Nanobody substitutions against a GNAT family acetyltransferase

The site on this Enterobacterales acetyltransferase (GNAT) family protein posed a problem of mixed chemistry. Its largely helical surface set aliphatic and aromatic side chains beside charged ones, so a binder had to cover nonpolar patches without stranding polar groups away from water.

Target sequence: MSLLTYTLLAKNHNKKDFNCGVPELNTYLQKYAGQDSRERFTKCYVAVDENNTVAGFYTLSSSAIDISGLPETMTKKLPRYPSVPAALLGRLAVDSEFAGKGIGGSLLVDAILNVSRSTTGIWALHVDAKDQAAKNFYLKYGFVAFQRKPNSLYLPITNTLLKELASFELA

Starting nanobody (VHH): QVQLQESGGGLVQPGGSLRLSCAASGSLDNLPIAGWYRQAPGKQRELVAAIFDEVKTNYADSVKGRFTISRDNAKNTVYLQMNSLKPEDTAVYYCTASDLARGLRYWGQGTQVTVSS

Modelled complex:
């Protein structure tokens, strides 16, 4: 069993050998995530083991959802603005040596909690799935596809979702 | 719809161990949260342990270091390994699973754990 800590990327985290099988994501964590965070383009969160080895990471940035991409059943209950505030889950990756252990889902829960604790209003978390496997992963956790972009998905940060996480003390 | 059935409860002496199992009648793949609650006579039901997927866990302070939750989605089963048992651990233990986003939660019928000399 691997005990992982979920936290902001820091200088003492061992990321040199991180390999998720996608070179662009490996390079991002290793070379650009720190700079982007210092410049407030993103925030990078990591799952680290007891040796500070990065098992996985995700990034969050501010975004907005155009309400025209939402179903009418949803938009009837929203303010009549052209868009609503959101957070983009721009990246989510797990090291191949840690694959198959549910770390991707745990990173996603961490992202939901971080978004729910934002000092600004954030109605939903959204993501772009690269393929059907990624799409199925997000659908499993209750994400919903946009009407006109079926590989883009969103998850409203509702009281029901947060209450469920709190009742299990997974915060 | 999923039905949960606990097993592995029983009578044990203080310092002993038990392993509880919770078998699901359907797939746990779409129920990312699983957990164990317990209720002693005259007390409120309390969370003992929770697991999100197969890695992210939480434990009540009273059981940290003694209990371990795990799940095996291929077998549709959730486990609670209970070590160094104390009389205070005597309770009915309930398995639960949740789909998270919609708040749909399923419960087992419970299994009795009794720790006494």

All structures and binding changes came from a computational model, and none was measured. Numbering is sequential along each chain, rather than by an antibody scheme. Target residues are labelled as such; all others are the binder's. Each variant was compared with the template, the best design up to that point.

1. G35→N (CDR1) with N58→L (CDR2) lowered predicted affinity. N35 hydrogen-bonded to target E164, while L58 exchanged a hydrogen bond to target E169 for packing against target S167, F168 and A171. The pose shifted and framework Y37 lost its bond to the target S167 backbone, costs that may have outweighed the gains. The starting design remained the template.

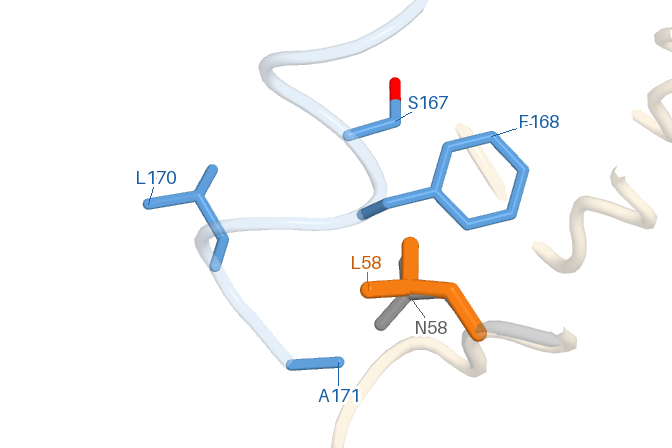
N58→L near target S167, F168, L170 and A171, with the old binder laid onto the new pose (old side chain gray, new orange, target residues blue). Only one of the repeated predictions is pictured each time, with dashes for its possible hydrogen bonds; the text goes by what most predictions agree on, which may be fewer bonds.

2. P32→N (CDR1) with R105→Q (CDR3) greatly improved the modelled interface. N32 kept proline's packing against target Y141 and added a hydrogen bond to the target K140 backbone, which proline cannot donate. Q105 gave up the salt bridge to target E164 but still engaged target S167 and F168. Elsewhere, I33 reached target V109, and F52 gained packing on target L113 and a backbone bond to target S106. Better seating plausibly outweighed the lost charge pairing. This became the template.

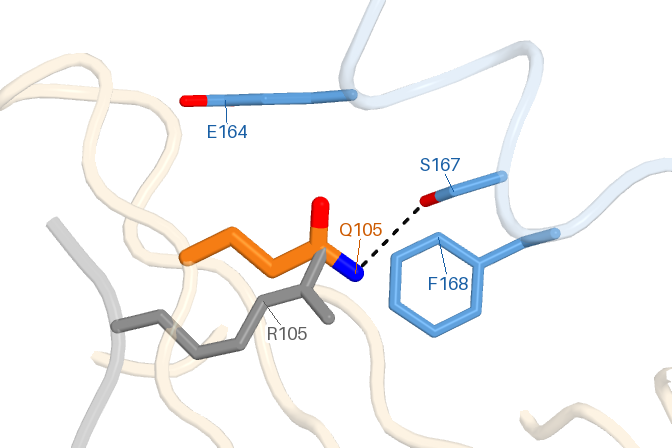
R105→Q beside target E164, S167 and F168.

3. A34→E (CDR1) with G103→I (CDR3) was computed to be strongly unfavorable, and no reliable pose emerged. A34 had grazed target F168, and G103 target T160 and E164. A carboxylate near the aromatic ring or a branched residue in the loop could have been responsible. Both were discarded.

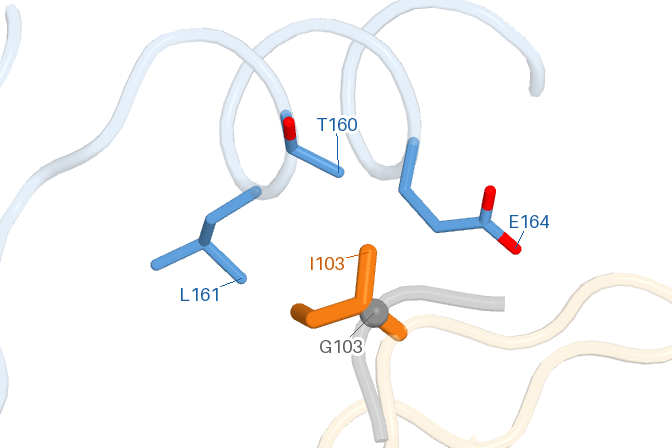
G103→I with target T160, L161 and E164.

4. T57→V (CDR2) with G103→H left predicted affinity essentially unchanged. Valine, like threonine, only brushed target L3. H103 packed against target T160 and E164 and hydrogen-bonded to the latter, but L104 lost its backbone bond to target E164 and I33 left target V109. Gains and losses apparently cancelled, and the template stayed.

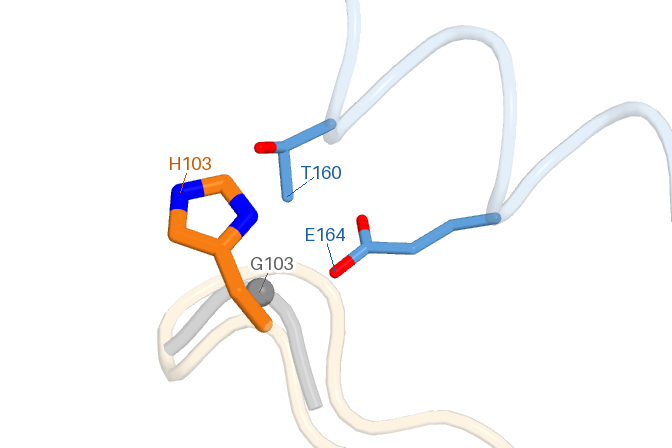
G103→H beside target T160 and E164.

5. With T57→I and A97→Y (CDR3), the nanobody was predicted to bind much more weakly. I57 now packed against target L3, but Y97 found no stable partner where alanine had skimmed target F168. The I33 contact with target V109 and the V55 backbone bond to target S106 disappeared, suggesting that added bulk disturbed the fit. Neither substitution was kept.

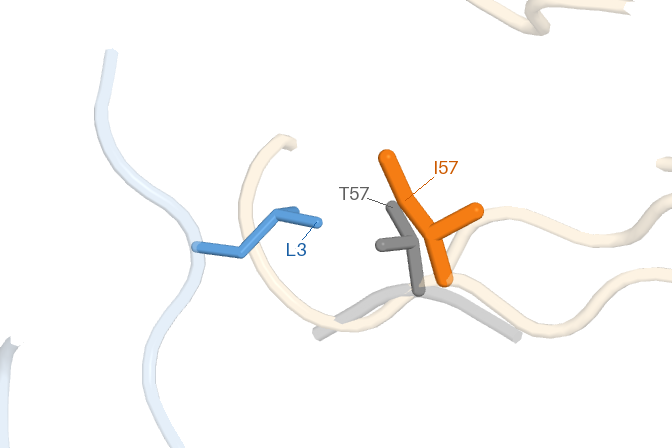
T57→I next to target L3.

6. D99→N with L100→F, both in CDR3, made the modelled interface deteriorate sharply. Position 99 stayed marginal to target E164. Leucine had packed against that glutamate, whereas F100 bonded to it through its backbone and reached target V109, I112, Y141 and L161. However, I33 lost target V109 and F52 its bond to target S106, so the ring may have filled its patch at their expense. The template was retained.

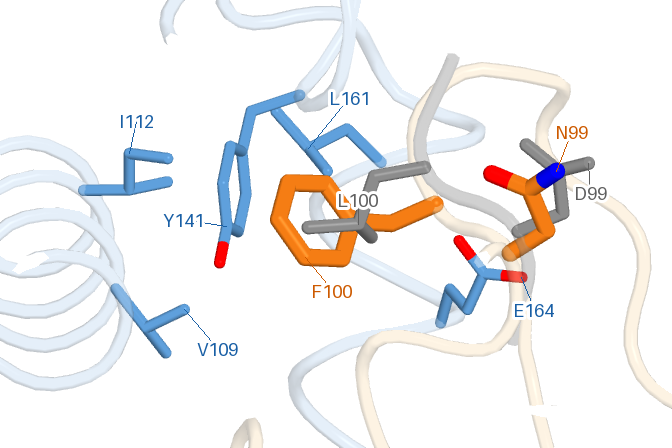
L100→F and D99→N with target V109, I112, Y141, L161 and E164.

7. Predicted affinity was far lower with A101→Y (CDR3) and G103→R. Tyrosine, like alanine, hardly engaged target L139 through G142. R103 packed against target T160 without forming a salt bridge to target E164, and L104 lost its backbone bond. That bond was also lost harmlessly in variant 4, so the contacts left the size of the drop unexplained. The pair was dropped.

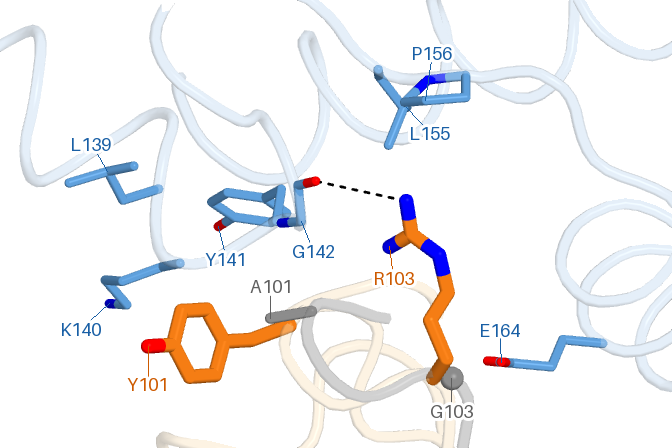
G103→R and A101→Y with target L139–G142, L155, P156 and E164.

8. I33→K (CDR1) with F52→H (CDR2) was computed to be highly unfavorable, leaving the pose uncertain. Both original side chains had packed against target V109 and F168, and F52 also against target L113. Charged or polar replacements probably suited this hydrophobic patch poorly. The template stood.

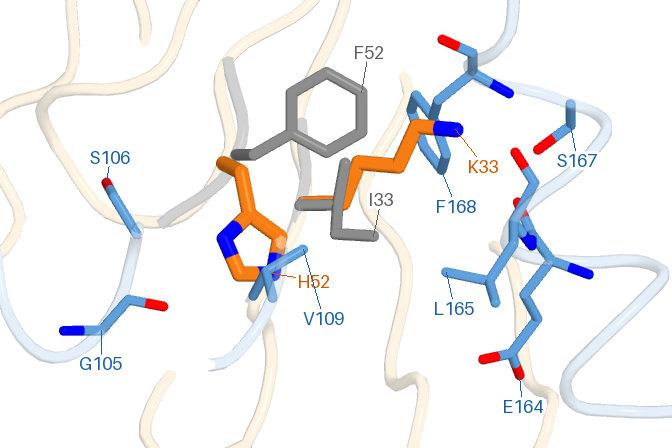
I33→K and F52→H, laid onto the earlier pose, near target G105, S106, V109, E164, L165, S167 and F168.

9. The modelled interface deteriorated with D29→E (CDR1) and A97→P. Position 29 lost its backbone bond to target K140, and P97 lacked even alanine's faint contact with target F168. T96 also left that ring, and L104 lost its bond to target E164. Proline may have distorted the base of CDR3, though its effect was not isolated. Neither was carried forward.

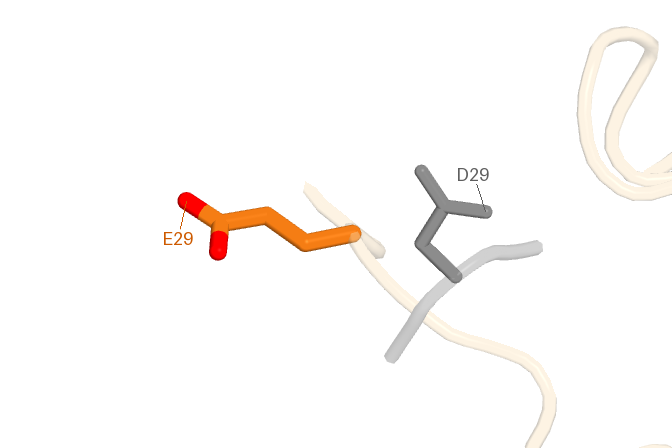
D29→E, with the old binder laid onto the new pose and no target residue close enough to draw.

10. D53→F (CDR2) with D99→L gave much lower predicted affinity. F53 still packed against target Y141 but lost aspartate's hydrogen bond to it and the contact with target G105. L99 remained peripheral to target E164. I33 again left target V109 and F52 lost its bond to target S106, consistent with a bulky ring displacing CDR2. The template was unchanged.

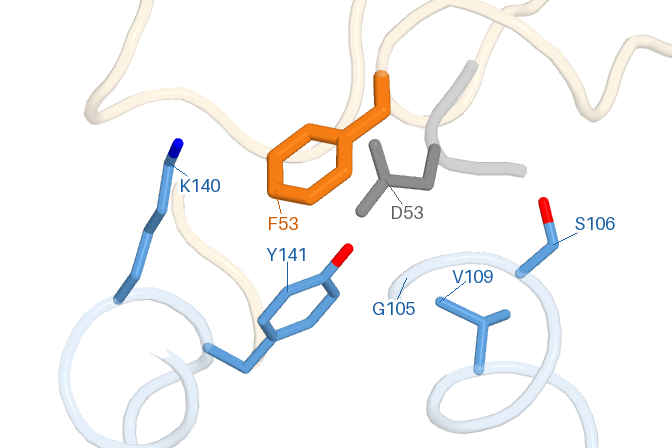
D53→F among target G105, S106, V109, K140 and Y141.

11. A variant carrying V55→Y (CDR2) and Q105→R was predicted to bind far more weakly. Y55 lay against target M1, K101 and G102, abandoning valine's packing on target I103 and backbone bond to target S106. R105 restored the salt bridge to target E164, and D53 paired with target K140, yet the F52 bond to target S106 was lost. Salt bridges seemed a poor exchange for this seating, and the variant was set aside.

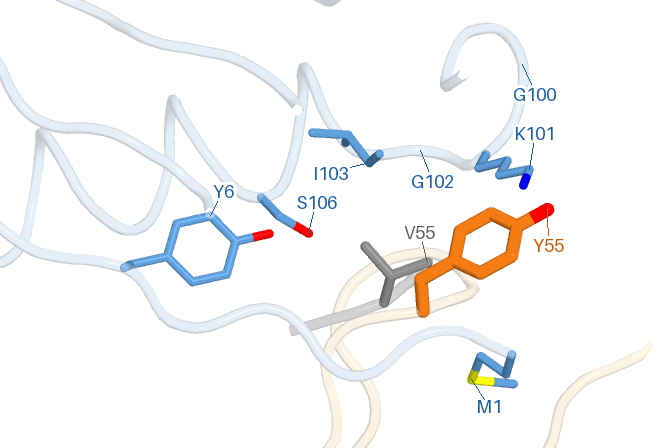
V55→Y with target M1, Y6, G100–I103 and S106.

12. Y59→E (CDR2) with L104→D (CDR3) severely worsened the modelled interface, and no dependable pose was found. Y59 had lightly touched target L170, and the L104 backbone had bonded to target E164. Repulsion between D104 and that glutamate was one possible cause. The template was kept.

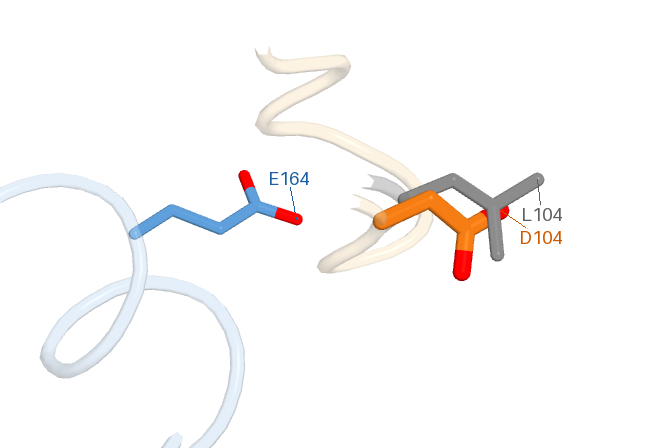
L104→D near target E164, with the variant laid onto the earlier pose.

13. S98→Y (CDR3) with G103→V was computed to be very unfavorable. Y98 extended serine's packing on target F168 to target E164, while V103 only grazed target T160. I33 lost target V109, F52 its bond to target S106, and D53 its contact with target G105. Crowding in CDR3 may have tilted the other loops away. Both were discarded.

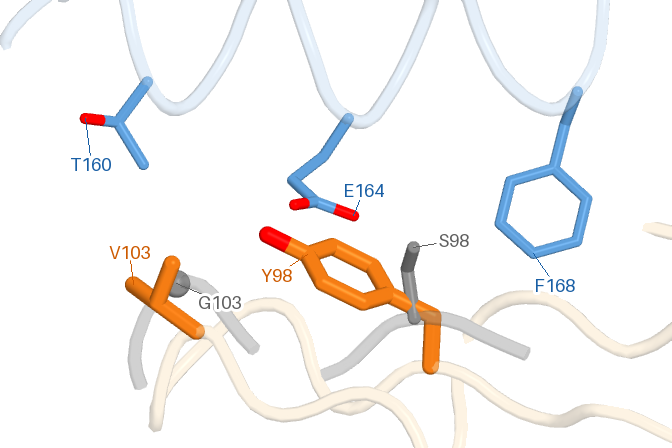
S98→Y and G103→V with target T160, E164 and F168.

14. A34→V with D53→G raised predicted affinity. V34 stayed at the edge of target F168. G53 surrendered aspartate's packing and its hydrogen bond to target Y141, but E54 gained a backbone bond to target S106 and V55 reached target M1. Removing the side chain may have let CDR2 settle against the helix, although valine could also have contributed. This became the template.

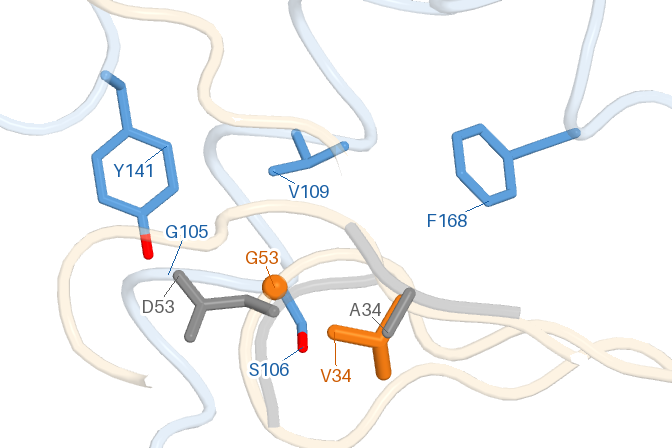
D53→G and A34→V with target G105, S106, V109, Y141 and F168.

15. With D29→S and S98→L, the nanobody was predicted to bind more tightly. S29 made a backbone bond to target K140, which D29 only brushed in this template. L98 packed against target E164 as well as F168, perhaps offering nonpolar cover without tyrosine's bulk. L100 moved from target E164 to Y141, and Q105 gained packing on target F168 as A50 lost it. Both substitutions were kept.

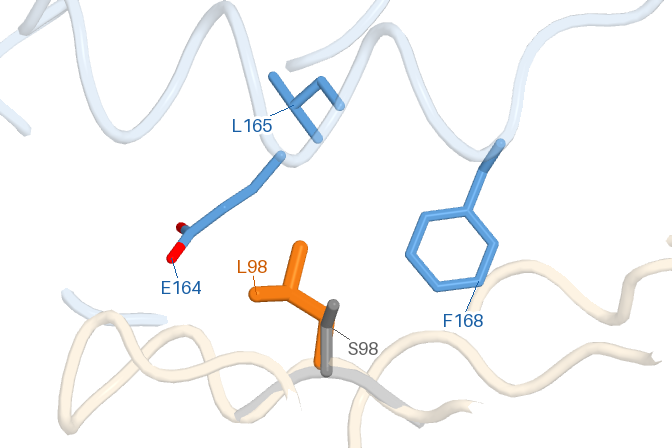
S98→L beside target E164, L165 and F168.

The best design carried D29→S, P32→N, A34→V, D53→G, S98→L and R105→Q. Its interface was modelled with confidence, and its predicted affinity was far higher than at the start.

Final sequence: QVQLQESGGGLVQPGGSLRLSCAASGSLSNLNIVGWYRQAPGKQRELVAAIFGEVKTNYADSVKGRFTISRDNAKNTVYLQMNSLKPEDTAVYYCTALDLARGLQYWGQGTQVTVSS

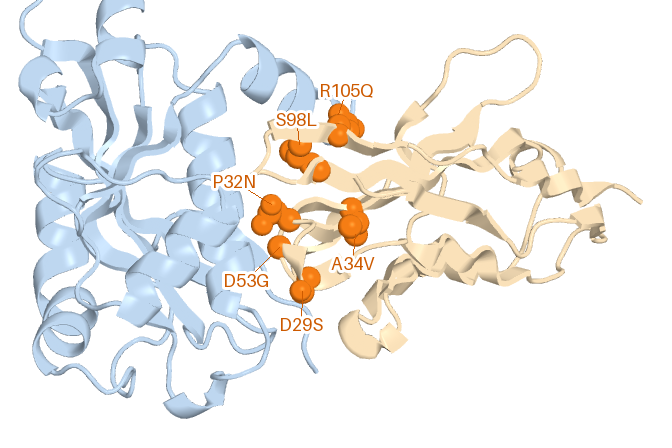
The final complex, with the target pale blue, the binder pale orange and side chains that differ from the start as orange spheres.

The predictions favored hydrophobic cover of target V109, L113 and F168 by I33 and F52, with L47, T96 and L98 also surrounding target F168. They favored a close CDR2 whose backbone bonded to target S106 through F52, E54, V55 and K56, with glycine at 53 and K56 paired with target D110. At the rim, neutral polar residues suited the site: S29 and N32 at target K140, and Y37 and Q105 at target S167.

The predictions disfavored variants with new aromatic bulk at 53, 55, 97, 98, 100 or 101, or new charge at 33, 34, 59 or 104. Extra contacts with target E164 did not compensate for losing the F52 bond to target S106. Because substitutions came in pairs, these preferences for individual positions remained inferences.